The target is a prophage protein, or possibly one domain of it: MYVKGKTVVNQLNFLASEKVTSFTQTVDNTNYNVQTDDLGHKIIPAGTIYPTNDAKAIGVTYNEVDVTNGKQPVAVIQEGWVLGQRLPVAPSADAIKAMTAIHFKDIDALTAAQDGQV

The starting binder is a nanobody, numbered sequentially along its chain: QVQLQESGGGLVQAGGSLRLSCAASGNITSNYLAGWYRQAPGKERELVAGINSYGRTEYADSVKGRFTISRDNAKNTVYLQMNSLKPEDTAVYYCAVIQLSVSRPGYADPYWGQGTQVTVSS

A model of the two together, with the target as the first chain:
Amino acid sequence: MYVKGKTVVNQLNFLASEKVTSFTQTVDNTNYNVQTDDLGHKIIPAGTIYPTNDAKAIGVTYNEVDVTNGKQPVAVIQEGWVLGQRLPVAPSADAIKAMTAIHFKDIDALTAAQDGQV
Amino acid sequence: QVQLQESGGGLVQAGGSLRLSCAASGNITSNYLAGWYRQAPGKERELVAGINSYGRTEYADSVKGRFTISRDNAKNTVYLQMNSLKPEDTAVYYCAVIQLSVSRPGYADPYWGQGTQVTVSS
């Protein structure tokens, strides 16, 4: 499954390095970044800031997951190098600060965009 | 096509120990993430321990120092050693496995086990 949007539709195009550390977590259809496809399936895209895009963030999802029928395990990257501008939703300043083991190779561009918006 | 079977649950007195096992069978490789979750009556299922494909581990604060997750890749089995058990640890314990795709990076197949009851009496 592939979320249509800007250019962030490659499953792993947001990784700046293949070396990542992931752990299992849980998501369901109440997640803030749920997408509904043409068939009514509820999909959480790979690259979603997890669990929320704020100071509670612990990582970025590695795989997309179909949550139509409820709670599912998901792989969450908790250490690694990413391109934040390639994520389906750009990381907030609070999320970047909270995810101390996620390194944003494009941090300067992310910080400039966030400050200039609000 | 991957089946998970938990075992090792039961009744134990506070301060005791149990060892849970989660045996994966079917079309599985060692390229998986695993976690132990628990769900007490009226509560949401929560992650208690995780282990990645390289053996790195992570724990919920409530179990750190008491629980140990481990894996045996030759047997495709994940373990949870639970020491110094408290009545608050009473729950159904579930194994989850996320089979990572070797041929399609960014794809994974999640599986739940059926659960095993752990009851800690005071």
């Amino acid at each position: 499954m592939y979320v249509k949007g800007k250019t962030v539709v490659n499953q792993l195009n947001f990784l700046a390095s293949e070396k990542v550390t992931s752990f299992t977590q849980t998501v369901d259809n109440t997640n803030y970044n749920v997408q509904t496809d043409d068939l009514g399936h509820k999909i959480i895209p790979a690259g979603t800031i997890y669990p929320t895009n704020d100071a509670k963030a612990i990582g970025v999802t590695y795989n997309e997951v179909d949550v139509t029928n409820g709670k599912q395990p998901v792989a969450v990257i908790q250490e690694g190098w990413v391109l934040g501008q390639r994520l389906p939703v750009a990381p907030s300043a609070d999320a970047i600060k909270a995810m101390t083991a996620i390194h944003f190779k494009d941090i300067d561009a992310l910080t400039a965009a966030q400050d200039g918006q609000v | 096509q991957v089946q998970l079977q938990e075992s090792g649950g039961g009744l134990v007195q506070a301060g005791g120990s149990l060892r849970l096992s989660c045996a994966a069978s079917g079309n599985i490789t060692s390229n998986y993430l695993a976690g132990w979750y628990r769900q007490a009556p009226g509560k949401e299922r929560e992650l208690v321990a995780g282990i990645n494909s390289y053996g790195r581990t992570e724990y919920a604060d409530s179990v750190k120092g008491r629980f140990t997750i481990s894996r045996d890749n030759a047997k495709n089995t994940v373990y949870l050693q639970m020491n110094s058990l408290k009545p608050e640890d009473t729950a159904v314990y579930y194994c989850a496995v996320i089979q990572l795709s070797v041929s399609r990076p960014g794809y994974a197949d999640p599986y739940w086990g059926q659960g095993t009851q752990v009851t800690v009496s005071s």

Every structure and every effect on binding described here is a computed prediction, not a measurement.

Suppose R56F is introduced into the binder. What happens to its binding? It probably weakens. In CDR2, Arg56 lies against the target's Phe23, hydrogen bonds to Thr21 and forms a salt bridge with Glu79. Phenylalanine keeps only the contact with Phe23. An uncharged ring cannot replace the polar interactions, which likely explains the decline. The starting design remains the incumbent, the best design so far.

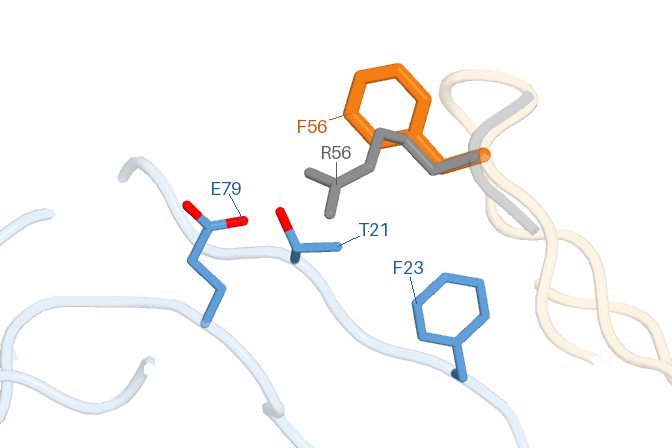
R56F near the target's Thr21, Phe23 and Glu79, with the old side chain gray, the new one orange and target residues blue. These views use one predicted model apiece and draw its polar contacts as dashes; the text goes by what most predictions agree on, which may be fewer bonds.

Is E58D/L100R/G106T an upgrade? No, it is predicted to be a large downgrade. In the incumbent, Glu58 of CDR2 touches the target's Phe23 and hydrogen bonds to Gln78. In CDR3, Leu100 rests against the target's Tyr62, and the Gly106 backbone hydrogen bonds to that same tyrosine. The mutant cannot be placed reliably on the target, so its contacts are unknown and no single mutation can be blamed.

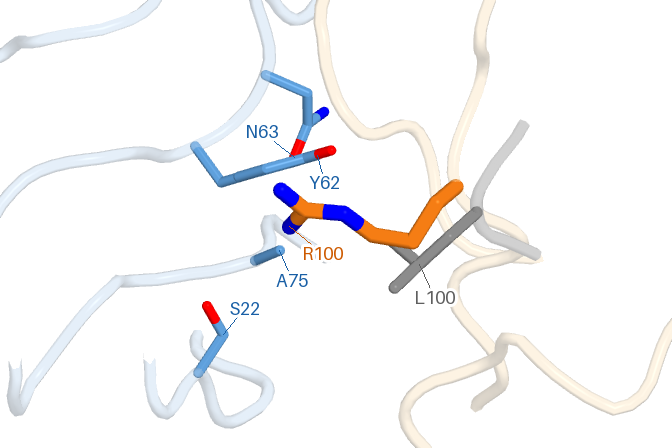
L100R, with the mutant laid onto the earlier design's pose, near the target's Ser22, Tyr62, Asn63 and Ala75.

Assume T29S/L100F/P110L is introduced. Is binding predicted to drop? No, it is predicted to rise, and this mutant becomes the incumbent. Position 29 in CDR1 has no lasting contact with the target either way. Phe100 keeps leucine's contact with the target's Tyr62 and also reaches Ala75, while Leu110 in CDR3 sits against the target's Pro73, as proline did. Elsewhere, the binder's Tyr37 trades a hydrogen bond to the target's Thr24 for one to Thr26. The larger ring at 100 plausibly fills a hydrophobic patch better, but the three mutations share the credit.

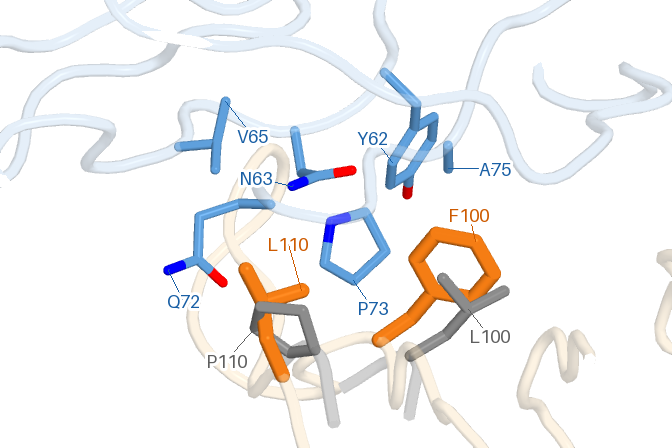
L100F and P110L near the target's Tyr62, Asn63, Val65, Gln72, Pro73 and Ala75.

If we introduce L33Y/G106N/L110Y, should we expect the binder to improve? No, expect a steep decline. In the incumbent, Leu33 of CDR1 nestles against the target's Ser22, Phe23 and Ala75, Gly106 shares a backbone hydrogen bond with the target's Glu64, and Leu110 touches its Pro73. No trustworthy binding arrangement emerges for the mutant. All three side chains grow, so crowding is possible, but the cause cannot be located.

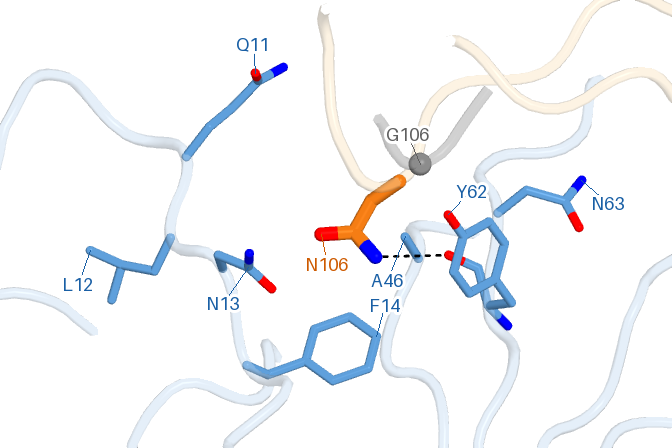
G106N near the target's Gln11, Leu12, Asn13, Phe14, Ala46, Tyr62 and Asn63.

Is the L33M/Y54L/R56L mutant a stronger binder? No, it is predicted to be weaker. Met33 keeps leucine's contacts and adds the target's Thr24. In CDR2, Tyr54 only grazes the target's Val20, and Leu54 has no steady partner. Leu56 stays against the target's Phe23 but gives up the salt bridge to Glu79. That loss echoes R56F and is the likeliest cause, although the other mutations may contribute.

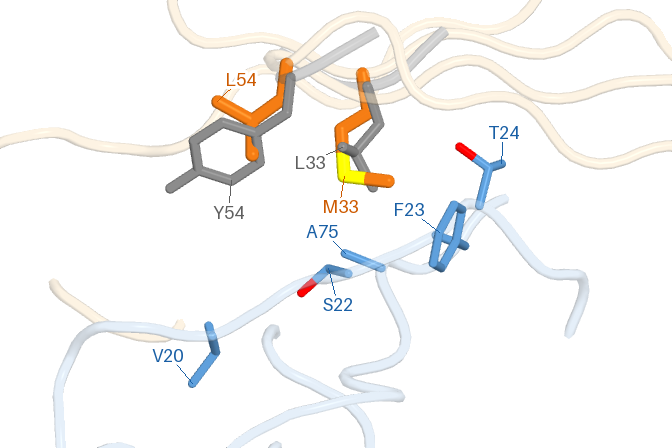
L33M and Y54L near the target's Val20, Ser22, Phe23, Thr24 and Ala75.

Suppose F100Q is introduced. What happens to binding? It probably weakens sharply. Phe100 lies against the target's Tyr62 and Ala75, and with glutamine in its place the complex can no longer be modelled with confidence. A flexible, polar amide is presumably a poor substitute for a ring on this hydrophobic surface.

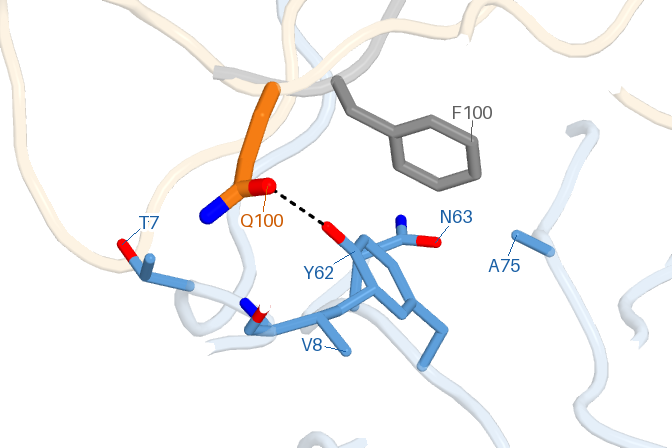
F100Q near the target's Thr7, Val8, Tyr62, Asn63 and Ala75.

Is P105R an upgrade? No, it is predicted to be more of a sidegrade, and the incumbent stays. Pro105 in CDR3 touches the target's Leu12, whereas arginine forms a salt bridge with Glu18 instead. The binder's Gly106 gains a backbone hydrogen bond to the target's Tyr62, but the binder's Glu44 comes close to the like-charged Asp28 of the target. Gains and losses may cancel, and an exposed salt bridge often adds little because water competes for both partners.

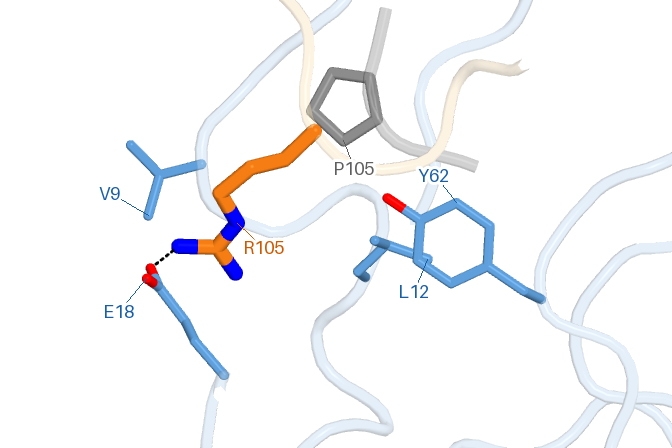
P105R near the target's Val9, Leu12, Glu18 and Tyr62.

Assume L110Y is introduced on its own. Is binding predicted to drop? Yes, it is, and Leu110 is retained. Leucine contacts just the target's Pro73. Tyrosine keeps that contact, extends to Val65 and Gln72, and hydrogen bonds to the backbone of Asp66. These additions do not explain the decline, and they show that touching more of the target need not make a better design.

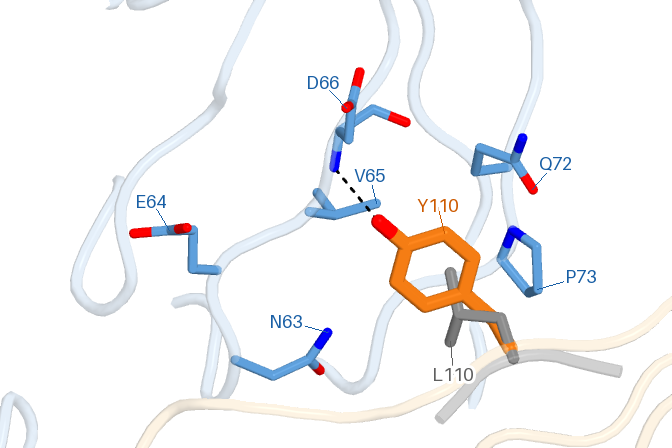
L110Y near the target's Asn63, Glu64, Val65, Asp66, Gln72 and Pro73.

If we introduce R56V, should we expect the binder to improve? No, expect a decline. Valine still touches the target's Phe23 but cannot pair with Glu79, and the binder's Ile98 loses contact with the target's Thr24. Phenylalanine, leucine and valine all preserve the Phe23 contact in mutants that fall short, which suggests that arginine's charge matters here.

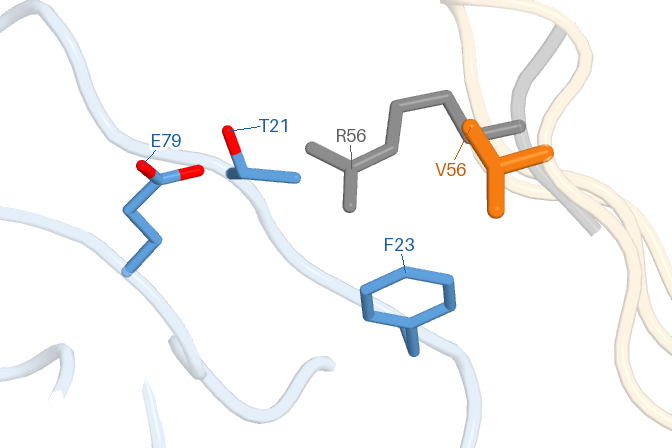
R56V near the target's Thr21, Phe23 and Glu79.

Is the Y54N mutant a stronger binder? Yes, it is predicted to be stronger, and it becomes the incumbent. Tyr54 only brushes the target's Val20, and asparagine makes no steady contact at all, so the contacts leave the gain unexplained. A smaller polar residue may simply suit this part of the CDR2 loop.

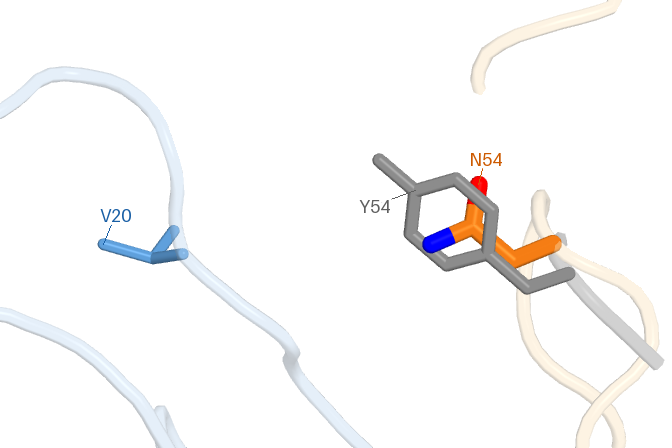
Y54N near the target's Val20.

Suppose L33W is introduced. What happens to binding? It probably becomes much weaker. Leu33 fits against the target's Ser22, Phe23 and Ala75, while the tryptophan mutant has no dependable position on the target. The double ring is likely too bulky for this site, a reading consistent with the poor showing of the mutant containing L33Y.

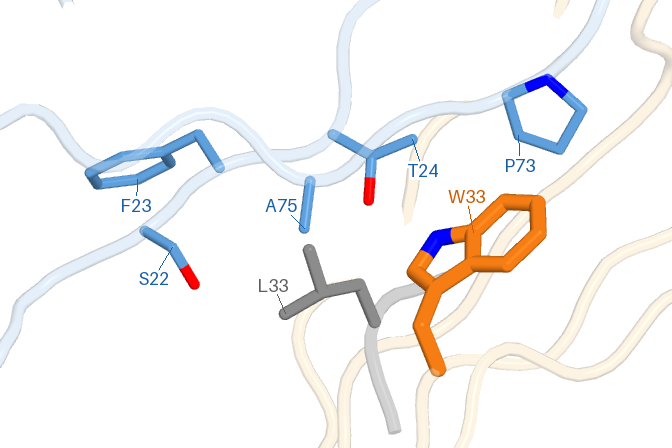
L33W near the target's Ser22, Phe23, Thr24, Pro73 and Ala75.

Is L33T an upgrade? No, it is predicted to be a major downgrade. Threonine keeps the contact with the target's Ala75 and hydrogen bonds to both the side chain and backbone of Thr24, but no longer reaches Ser22 or Phe23. The binder also loses hydrogen bonds from its Asn52 to the target's Ser22 and from its Gly106 to the target's Glu64. The new polar contacts apparently cannot make up for leucine's hydrophobic fit, so shrinking this side chain looks costly too.

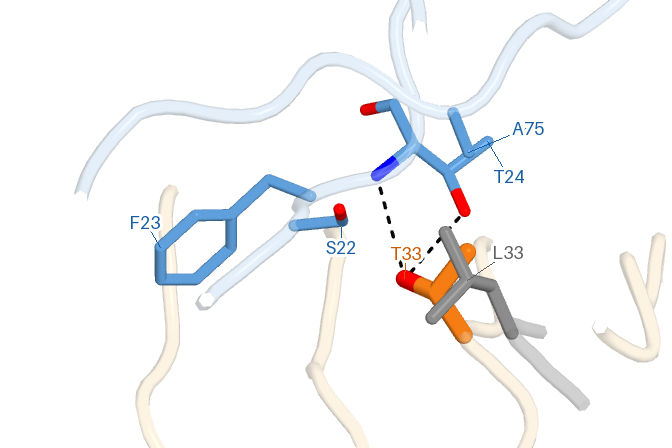
L33T near the target's Ser22, Phe23, Thr24 and Ala75.

Assume G106F is introduced. Is binding predicted to drop? No, it is predicted to rise, and this mutant takes over as the incumbent. Glycine offers only its backbone hydrogen bond with the target's Glu64. Phenylalanine keeps that bond, adds a backbone hydrogen bond to Tyr62, and settles among the target's Gln11, Asn13, Phe14, Leu15, Ala46 and Tyr62. The binder's Tyr107 also gains a hydrogen bond to the backbone of the target's Met1. The ring seems to fill a partly hydrophobic pocket that glycine leaves empty. Threonine and asparagine, present here in earlier unsuccessful mutants, offer no comparable surface, though neither is tested alone.

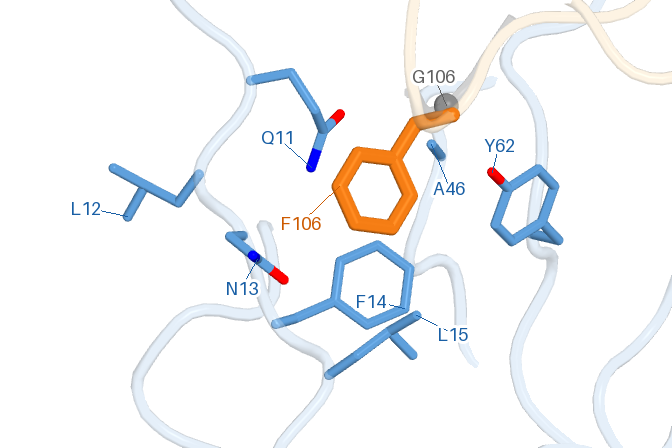
G106F near the target's Gln11, Leu12, Asn13, Phe14, Leu15, Ala46 and Tyr62.

If we introduce R104S/Y107F/L110R, should we expect the binder to improve? No, expect a large decline. All three positions lie in CDR3. Arg104 skims the target's Met1, and serine has no steady contact. Without tyrosine's hydroxyl, Phe107 loses the hydrogen bond to the target's Met1 and only grazes Asn63 and Glu64. Arg110 keeps the target's Pro73 and adds Val65, bringing a charge to nonpolar neighbors. The binder's Phe106 also loses its hydrogen bond to the target's Tyr62. The loop's grip may be loosened, but the mutations' separate effects are unknown.

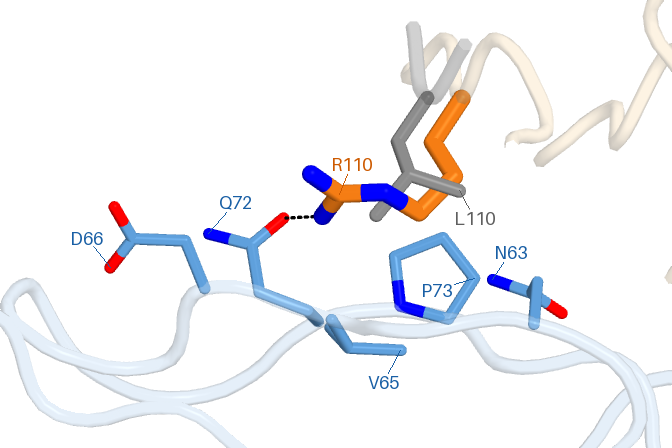
L110R near the target's Asn63, Val65, Asp66, Gln72 and Pro73.

Is the A34Q mutant a stronger binder? No, it is predicted to be far weaker. At this CDR1 position, both alanine and glutamine make only glancing contact with the target's Thr24, and the binder's Leu33 actually gains contact with that threonine. The contacts do not account for the drop. One possibility is that the longer, polar side chain fits poorly within the nanobody itself.

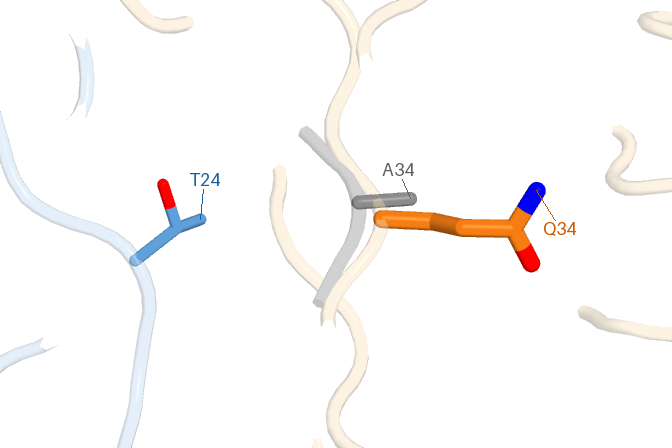
A34Q near the target's Thr24.

Suppose F100G is introduced. What happens to binding? It probably weakens greatly. Glycine removes the ring that covers the target's Tyr62 and Ala75, and the mutant yields no reliable complex. Added loop flexibility may contribute, but the similar result with glutamine points to a need for hydrophobic bulk here.

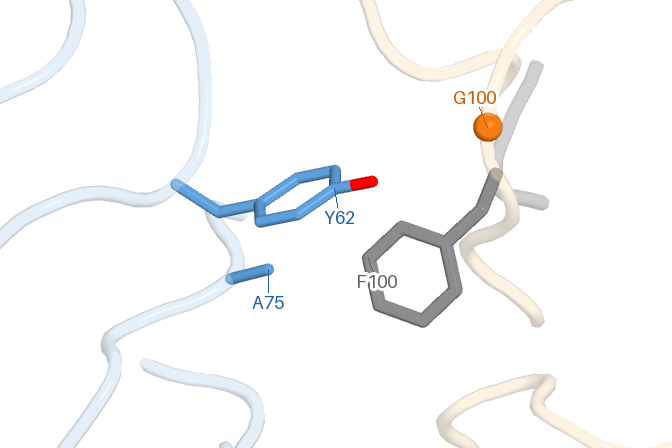
F100G near the target's Tyr62 and Ala75.

The best design overall carries T29S/Y54N/L100F/G106F/P110L. It has a confidently modelled interface and is predicted to bind far better than the starting nanobody.

Its sequence is: QVQLQESGGGLVQAGGSLRLSCAASGNISSNYLAGWYRQAPGKERELVAGINSNGRTEYADSVKGRFTISRDNAKNTVYLQMNSLKPEDTAVYYCAVIQFSVSRPFYADLYWGQGTQVTVSS

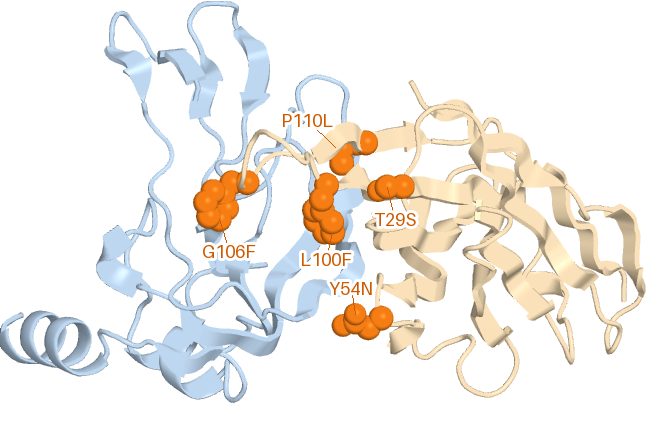
The whole final complex, with the target pale blue, the binder pale orange and side chains that differ from the start as orange spheres.

Against this target, the predictions favor a CDR3 with two aromatic anchors: Phe100 over the target's Tyr62 and Ala75, and Phe106 in the pocket lined by its Phe14, Leu15, Ala46 and Tyr62. Backbone hydrogen bonds from Phe106 to the target's Tyr62 and Glu64 accompany that fit. The binder's Ile98, Leu110 and Trp112 gather around the target's Pro73, and at 110 leucine fares better than tyrosine.

Along the target's strand from Thr21 to Thr26, the predictions favor a medium-sized hydrophobic leucine at binder position 33 and a positive arginine at 56, which lies against the target's Phe23 and pairs with Glu79. Small residues do well at binder positions 34 and 54, alanine and asparagine respectively. The binder's Tyr37, Glu44, Glu58 and Tyr107 supply further polar contacts, though none is tested alone.

The changes to avoid, by these predictions, are a bulky ring or a short polar side chain at 33, glutamine at 34, a hydrophobic replacement for the charge at 56, and loss of hydrophobic bulk at 100. Extra hydrogen bonds and salt bridges bring no dependable gain when they come at the expense of an existing hydrophobic fit.